# Binder edits against a Cyanophyceae protease inhibitor I42 family protein

The target is a protease inhibitor I42 family protein from Cyanophyceae.

Target sequence: MSEITLTQADNGRTIDIWVGDRLDVNLRENPTTGFQWGIDQNNDEVLRVEGAEYISPTTSPIGGAGQRTFTFIGQQSGTAELRLKLWREWQGESSVVERFTVTIQVHD

Starting binder sequence: MKVKTVTVKARKISEEEIEKIAEEFSISEELLKDVIMGALFNVEKGREVINLSPEEADELNAGIFIKDNSFKDGELTLILGVIQ

All structures and outcomes below are computed predictions, and none has been tested experimentally.

## Trial 1: Ile50Leu/Ala62Pro

Ile50Leu/Ala62Pro is predicted to render the starting binder far less sticky toward the target. Both positions lie in loops, where Ile50 rests against target Pro31 and Tyr54, and Ala62 against target Thr32. The variant has no reliable placement on the target. Altered branching or a proline-constrained backbone could spoil this fit, but the effects cannot be separated.

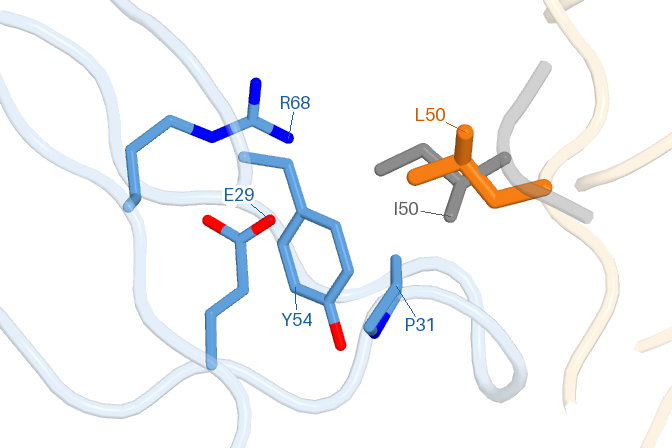
Ile50Leu near target Pro31, Tyr54 and Arg68, with the old side chain gray, the new one orange and target residues blue. Only one of the repeated predictions is pictured each time, with dashes for its possible hydrogen bonds; the discussion ignores those that don't recur across predictions.

## Trial 2: Ala62His/Phe65His

Introduced into the starting design, still the best so far, Ala62His/Phe65His produces a large predicted loss in binding. Ala62 originally meets target Thr32, which Phe65 in the binder's second strand only grazes. No dependable complex emerges. Histidine may crowd the alanine's site or replace the hydrophobic phenylalanine poorly.

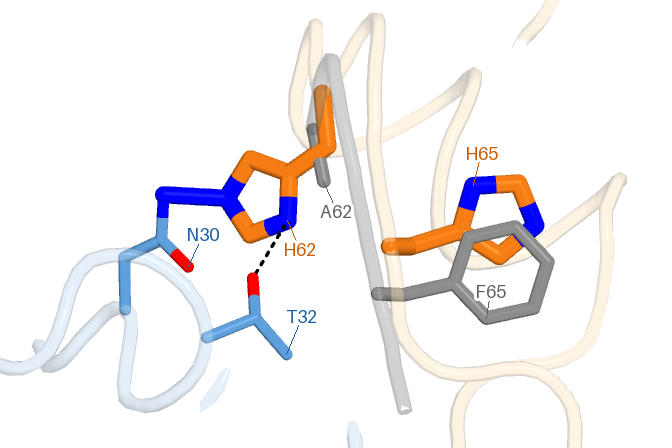
Ala62His/Phe65His beside target Asn30 and Thr32.

## Trial 3: Leu31Val/Glu56Arg

The Leu31Val/Glu56Arg variant, modelled with the target, is seemingly a much weaker binder. Leu31 in the binder's second helix ordinarily touches target Thr33. Glu56 in the third helix hydrogen-bonds to target Ser56 and Thr58 and lies against Pro57. The variant's position is uncertain, perhaps because arginine cannot accept hydrogen bonds as a carboxylate does, although the shorter valine may contribute.

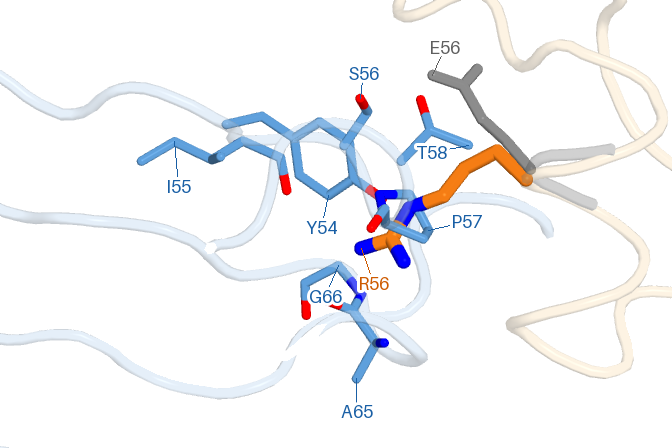
Glu56Arg near target Ser56, Pro57 and Thr58, with the variant superimposed on the earlier design's pose.

## Trial 4: Leu31His/Leu52His

The Leu31His/Leu52His variant is predicted to bind far more strongly than the best design so far, and replaces it. His31 trades leucine's contact with target Thr33 for a hydrogen bond to the target Thr32 backbone. In a binder loop, Leu52 only brushes target Thr32 and Tyr54, whereas His52 nestles against both and Pro31, and hydrogen-bonds to Tyr54. A polar ring plausibly suits this partly polar patch, though neither edit is tested alone. Binder Asp34 and Met37 also gain contact with target Trp90, and binder Asn42 hydrogen-bonds to target Gln36.

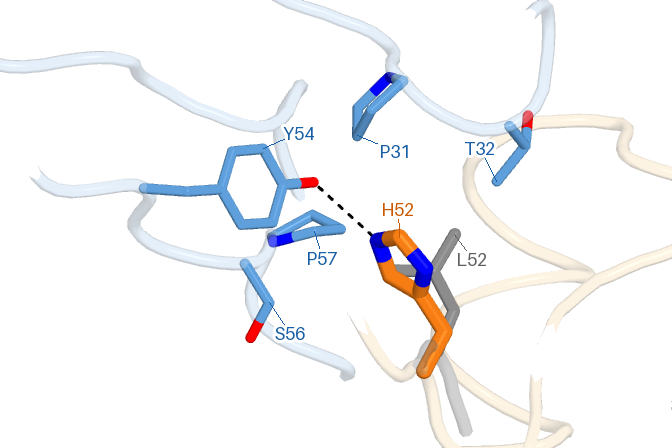
Leu52His beside target Pro31, Thr32 and Tyr54.

## Trial 5: Ile50Val/Glu55Ala/Glu56Lys

Ile50Val/Glu55Ala/Glu56Lys is expected to make the binder far less sticky than the best design so far, and no trustworthy binding arrangement is found. Valine shortens the side chain facing target Pro31 and Tyr54, while lysine removes the carboxylate bonded to target Ser56. Either could matter. Glu55, in the binder's third helix, has no lasting target contact to lose.

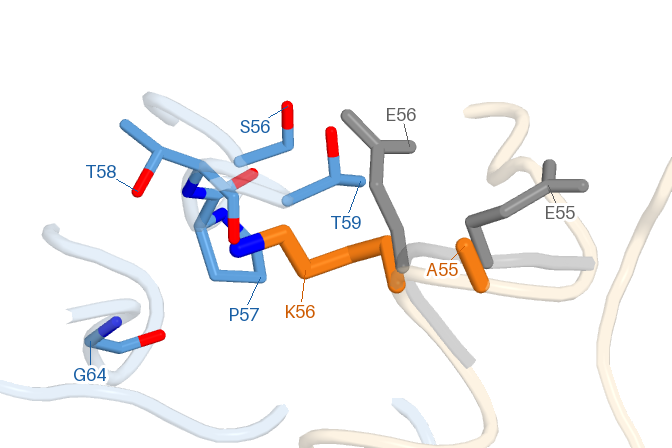
Glu56Lys and Glu55Ala near target Ser56, Pro57 and Thr58, with the variant superimposed on the earlier design's pose.

## Trial 6: Glu56Asn

On its own, Glu56Asn produces a large loss in computed binding. Glutamate reaches target Ser56 and Pro57, but with asparagine the binder has no settled position. Asparagine can still hydrogen-bond, so the result suggests that glutamate's length, charge or both matter, consistent with the arginine and lysine variants.

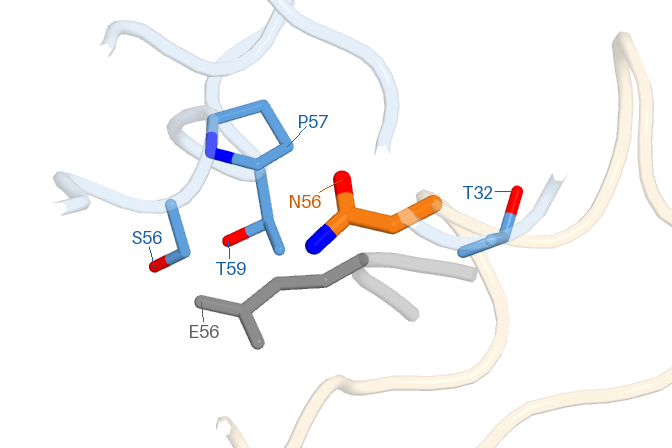
Glu56Asn near target Ser56 and Pro57.

## Trial 7: Glu59His

Modelled in complex, the Glu59His variant appears much weaker than the best design so far. Glu59, in the binder's third helix, lies against target Pro57, and the histidine variant cannot be placed with confidence. A rigid ring may fit poorly here, although that modest contact does not explain so large an effect.

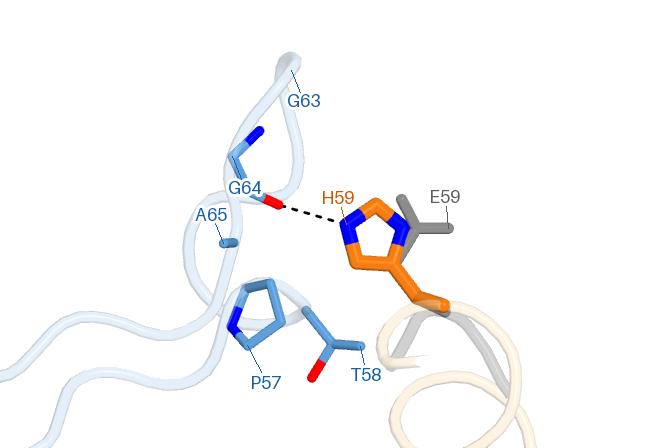
Glu59His near target Pro57 and Gly64.

## Trial 8: Arg47Phe

The Arg47Phe variant is a weaker predicted binder than the best design so far. Arg47 extends from a loop to form a salt bridge with target Glu89, which phenylalanine scarcely reaches. Losing the charge pairing is the likely cost. Binder Asp34 also stops packing against target Trp90.

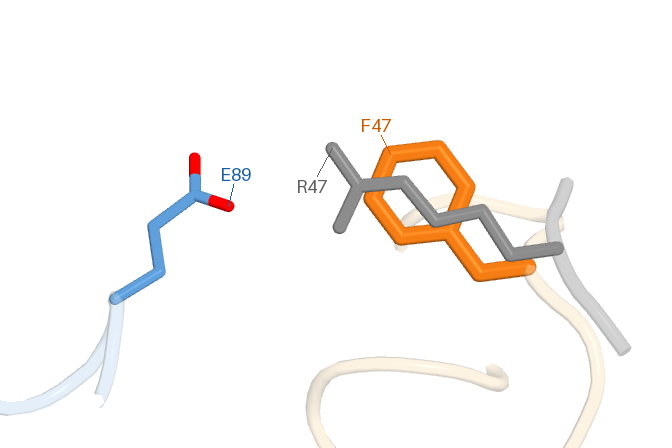
Arg47Phe beside target Glu89.

## Trial 9: His52Phe

His52Phe renders the binder less sticky in the prediction. Phenylalanine keeps the contacts with target Pro31, Thr32 and Tyr54 but cannot hydrogen-bond to the tyrosine, suggesting that a ring alone does not replace histidine. The effect may be partly indirect, since binder His31, Asp34 and Asn42 also lose contacts with target Thr32, Trp90 and Gln36, respectively.

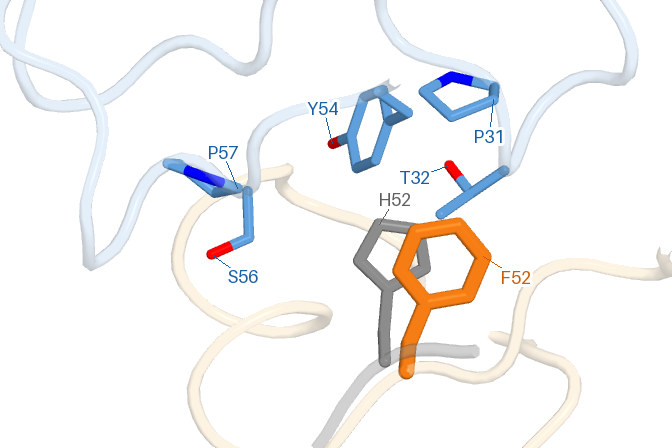
His52Phe against target Pro31, Thr32 and Tyr54.

## Trial 10: Met37Phe/Lys45Arg/His52Glu

Introduced into the best design so far, Met37Phe/Lys45Arg/His52Glu causes a large predicted drop in binding. In the binder's second helix, Met37 lies against target Trp90 and Lys45 skims target Glu89. The variant yields no credible complex. A stiffer group beside the tryptophan, or a charge replacing His52 beside target Pro31 and Tyr54, could be responsible.

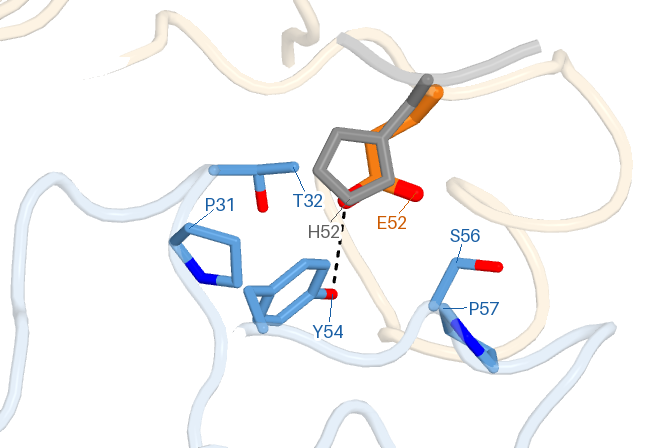
His52Glu near target Pro31, Thr32 and Tyr54.

## Trial 11: Asp34Ser

The Asp34Ser variant, modelled with the target, is seemingly a stronger binder and becomes the best design so far. Asp34, in the second helix, forms a salt bridge with target Arg88 and hydrogen-bonds to target Trp90 and Gln91. Serine instead hydrogen-bonds to Arg88 while still touching Trp90. Binder Glu30 takes over the salt bridge, so a small neutral residue may preserve the pairing while easing repulsion between nearby acids. Binder His52 loses contact with target Thr32.

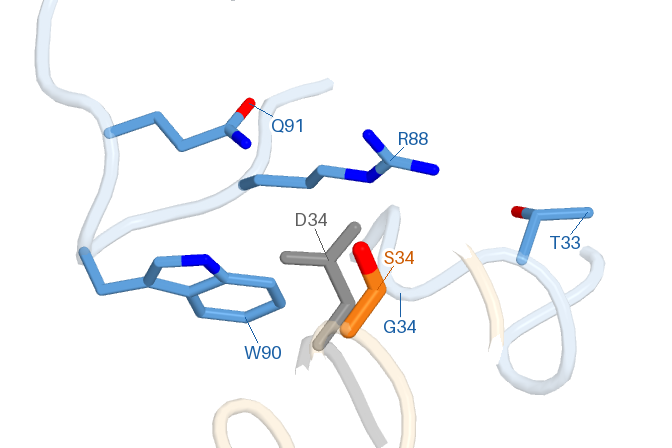
Asp34Ser among target Arg88, Trp90 and Gln91.

## Trial 12: Ser34Tyr/Phe41Val/Ala62Gln

The Ser34Tyr/Phe41Val/Ala62Gln variant is predicted to be far weaker than the best design so far. Tyr34 presses against target Gly34, Arg88 and Trp90 but lacks serine's hydrogen bond. Val41, in the second helix, meets target Glu89 and Trp90 as phenylalanine does, with a smaller side chain, and Gln62 still touches target Thr32. Binder Leu60 loses its backbone hydrogen bond to target Asn30. Poorly matched sizes may be at fault, but no single edit can be blamed.

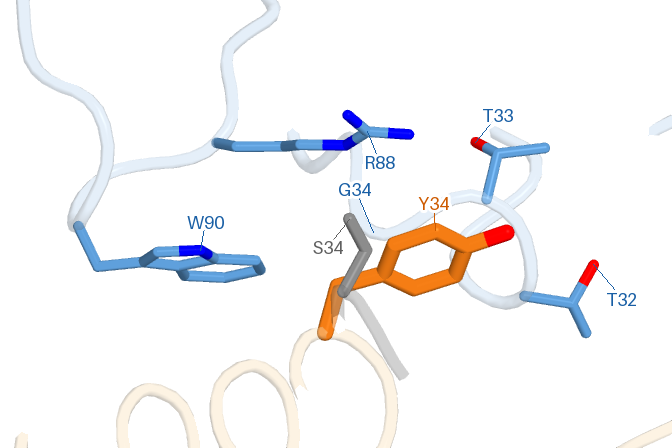
Ser34Tyr beside target Gly34, Arg88 and Trp90.

## Trial 13: Lys45Thr

Lys45Thr is expected to leave the binder less sticky. In the best design so far, Lys45 forms a salt bridge with target Glu89, whereas the short, neutral threonine makes no persistent contact. As in trial 8, positive charge near this glutamate appears useful.

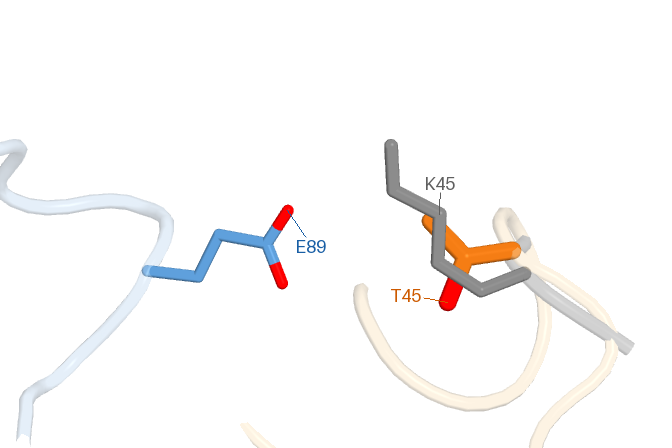
Lys45Thr near target Glu89.

## Trial 14: Val35Ile

Added to the best design so far, Val35Ile produces essentially no net change in predicted binding and is not kept. Valine in the second helix only grazes target Thr32, and isoleucine makes fuller contact. The extra carbon seems to fit without adding much.

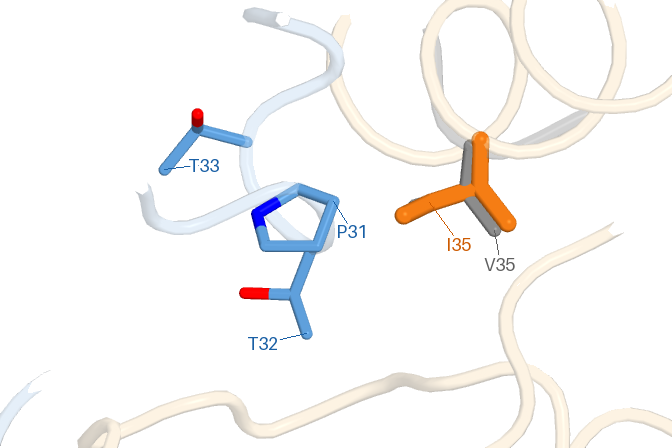
Val35Ile beside target Thr32.

## Trial 15: Phe41Tyr

Modelled with the target, the Phe41Tyr variant seems about as strong a binder as the best design so far, which is retained. Both rings lie against target Glu89 and Trp90, and the hydroxyl finds no hydrogen-bonding partner on the target. The bond from the binder Leu60 backbone to target Asn30 disappears without evident cost.

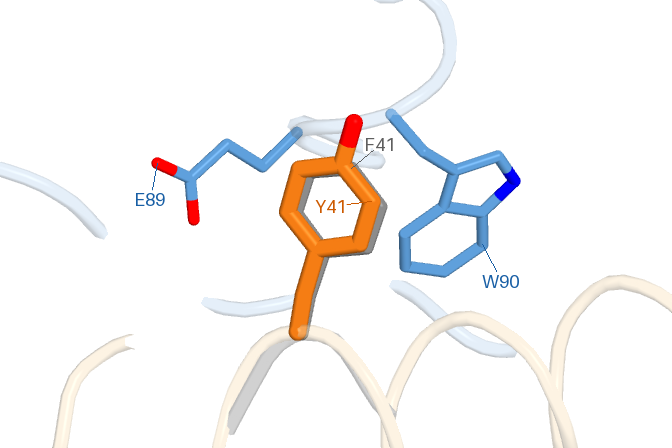
Phe41Tyr against target Glu89 and Trp90.

## Trial 16: His31Leu/Ser34Asn/Glu59Ser

The His31Leu/Ser34Asn/Glu59Ser variant is a stronger predicted binder than the best design so far, and all its edits are carried forward. His31 no longer holds a steady contact, and restoring leucine recovers packing against target Thr33. Asn34 exchanges serine's hydrogen bond to target Arg88 for bonds to target Trp90 and Gln91, while resting against Arg88. Its amide may offer aspartate's reach without the charge. Ser59 withdraws almost entirely from target Pro57 and Gly64. Elsewhere, binder His52 regains target Thr32 and binder Leu60 loses target Ala65. The gain cannot be assigned to one edit.

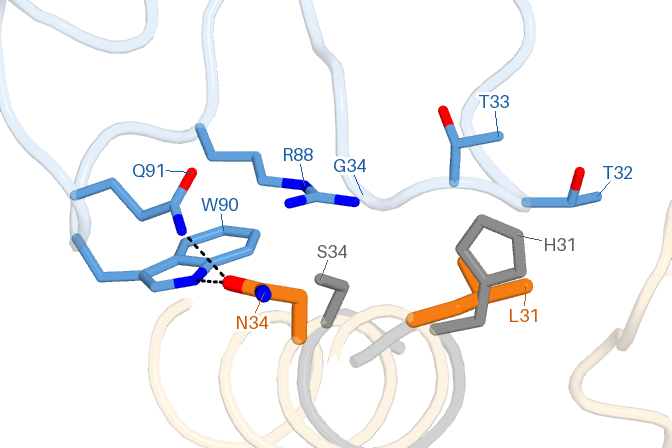
Ser34Asn and His31Leu near target Thr33, Arg88, Trp90 and Gln91.

## Trial 17: Val43Ile/His52Leu/Ser59Glu

Val43Ile/His52Leu/Ser59Glu is predicted to render the binder far less sticky. Leu52 keeps only target Pro31, giving up Thr32 and both the packing and the hydrogen bond with Tyr54. Position 43, in the binder's second helix, stays clear of the target, and Glu59, like serine, only brushes target Pro57 and Gly64. Binder Lys45 replaces Arg47 as the partner of target Glu89, while Arg47 bonds to the target Trp37 backbone. The contacts lost at position 52 may contribute, but their share is not isolated.

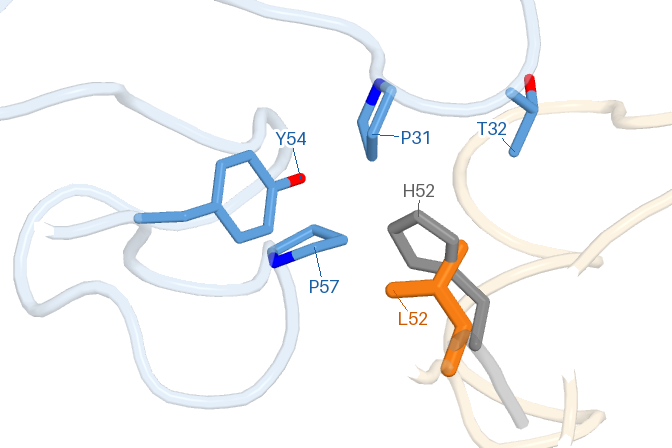
His52Leu near target Pro31, Thr32 and Tyr54.

## Trial 18: Asn42Asp/His52Leu

Introduced into the best design so far, Asn42Asp/His52Leu produces little net change in computed binding and is not adopted. Leu52 again touches only target Pro31. In the binder's second helix, Asp42 hydrogen-bonds to target Gln36, which asparagine hardly reaches, and the Gly38 backbone bonds to it too. Binder Asn34 gains packing against target Trp90, Lys45 again relieves Arg47 at target Glu89, and binder Glu56 loses target Ser56 and Pro57. The gains may offset the losses, and His52Leu alone evidently need not cause the large drop of trial 17.

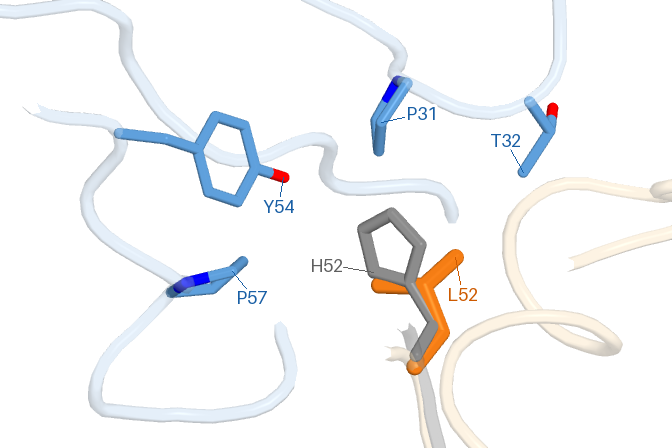
His52Leu beside target Pro31 and Tyr54.

## Final design

The best design overall comes from trial 16 and differs from the start by Asp34Asn/Leu52His/Glu59Ser. It is predicted to bind far more strongly than the starting binder, with a confidently modelled interface.

Final binder sequence: MKVKTVTVKARKISEEEIEKIAEEFSISEELLKNVIMGALFNVEKGREVINHSPEEADSLNAGIFIKDNSFKDGELTLILGVIQ

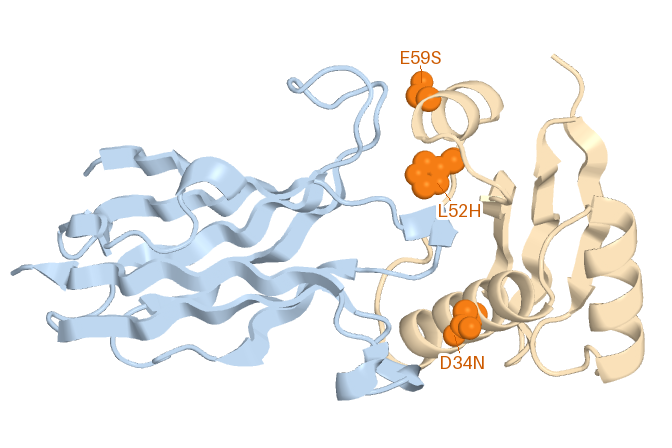
The final complex, with the target pale blue, the binder pale orange and side chains that differ from the start as orange spheres.

## What the predictions favor

Around target Arg88, Trp90 and Gln91, the predictions favor a compact, neutral hydrogen-bonding residue at binder position 34, with binder Glu30 supplying the countercharge to Arg88. Binder Met37 and an aromatic ring at position 41 cover Trp90. Target Glu89 calls for long, positive side chains at binder positions 45 and 47.

At target Pro31, Thr32 and Tyr54, the preferred binder residues are Ile50, a small Ala62 and His52, which combines packing with a hydrogen bond. Leucine at 52 holds level only alongside Asn42Asp. Binder Leu31 covers target Thr33, binder Leu60 lies against target Asn30 and Pro57, and binder Glu56 hydrogen-bonds to target Ser56 and Thr58.

The predictions argue against replacing binder Glu56, removing either positive charge near target Glu89, or placing histidine at binder position 59 or phenylalanine at 52. Larger residues at binder position 62, replacements for Ile50 and tyrosine at 34 also accompany predicted losses, but only in combination with other edits, so those cautions are less certain.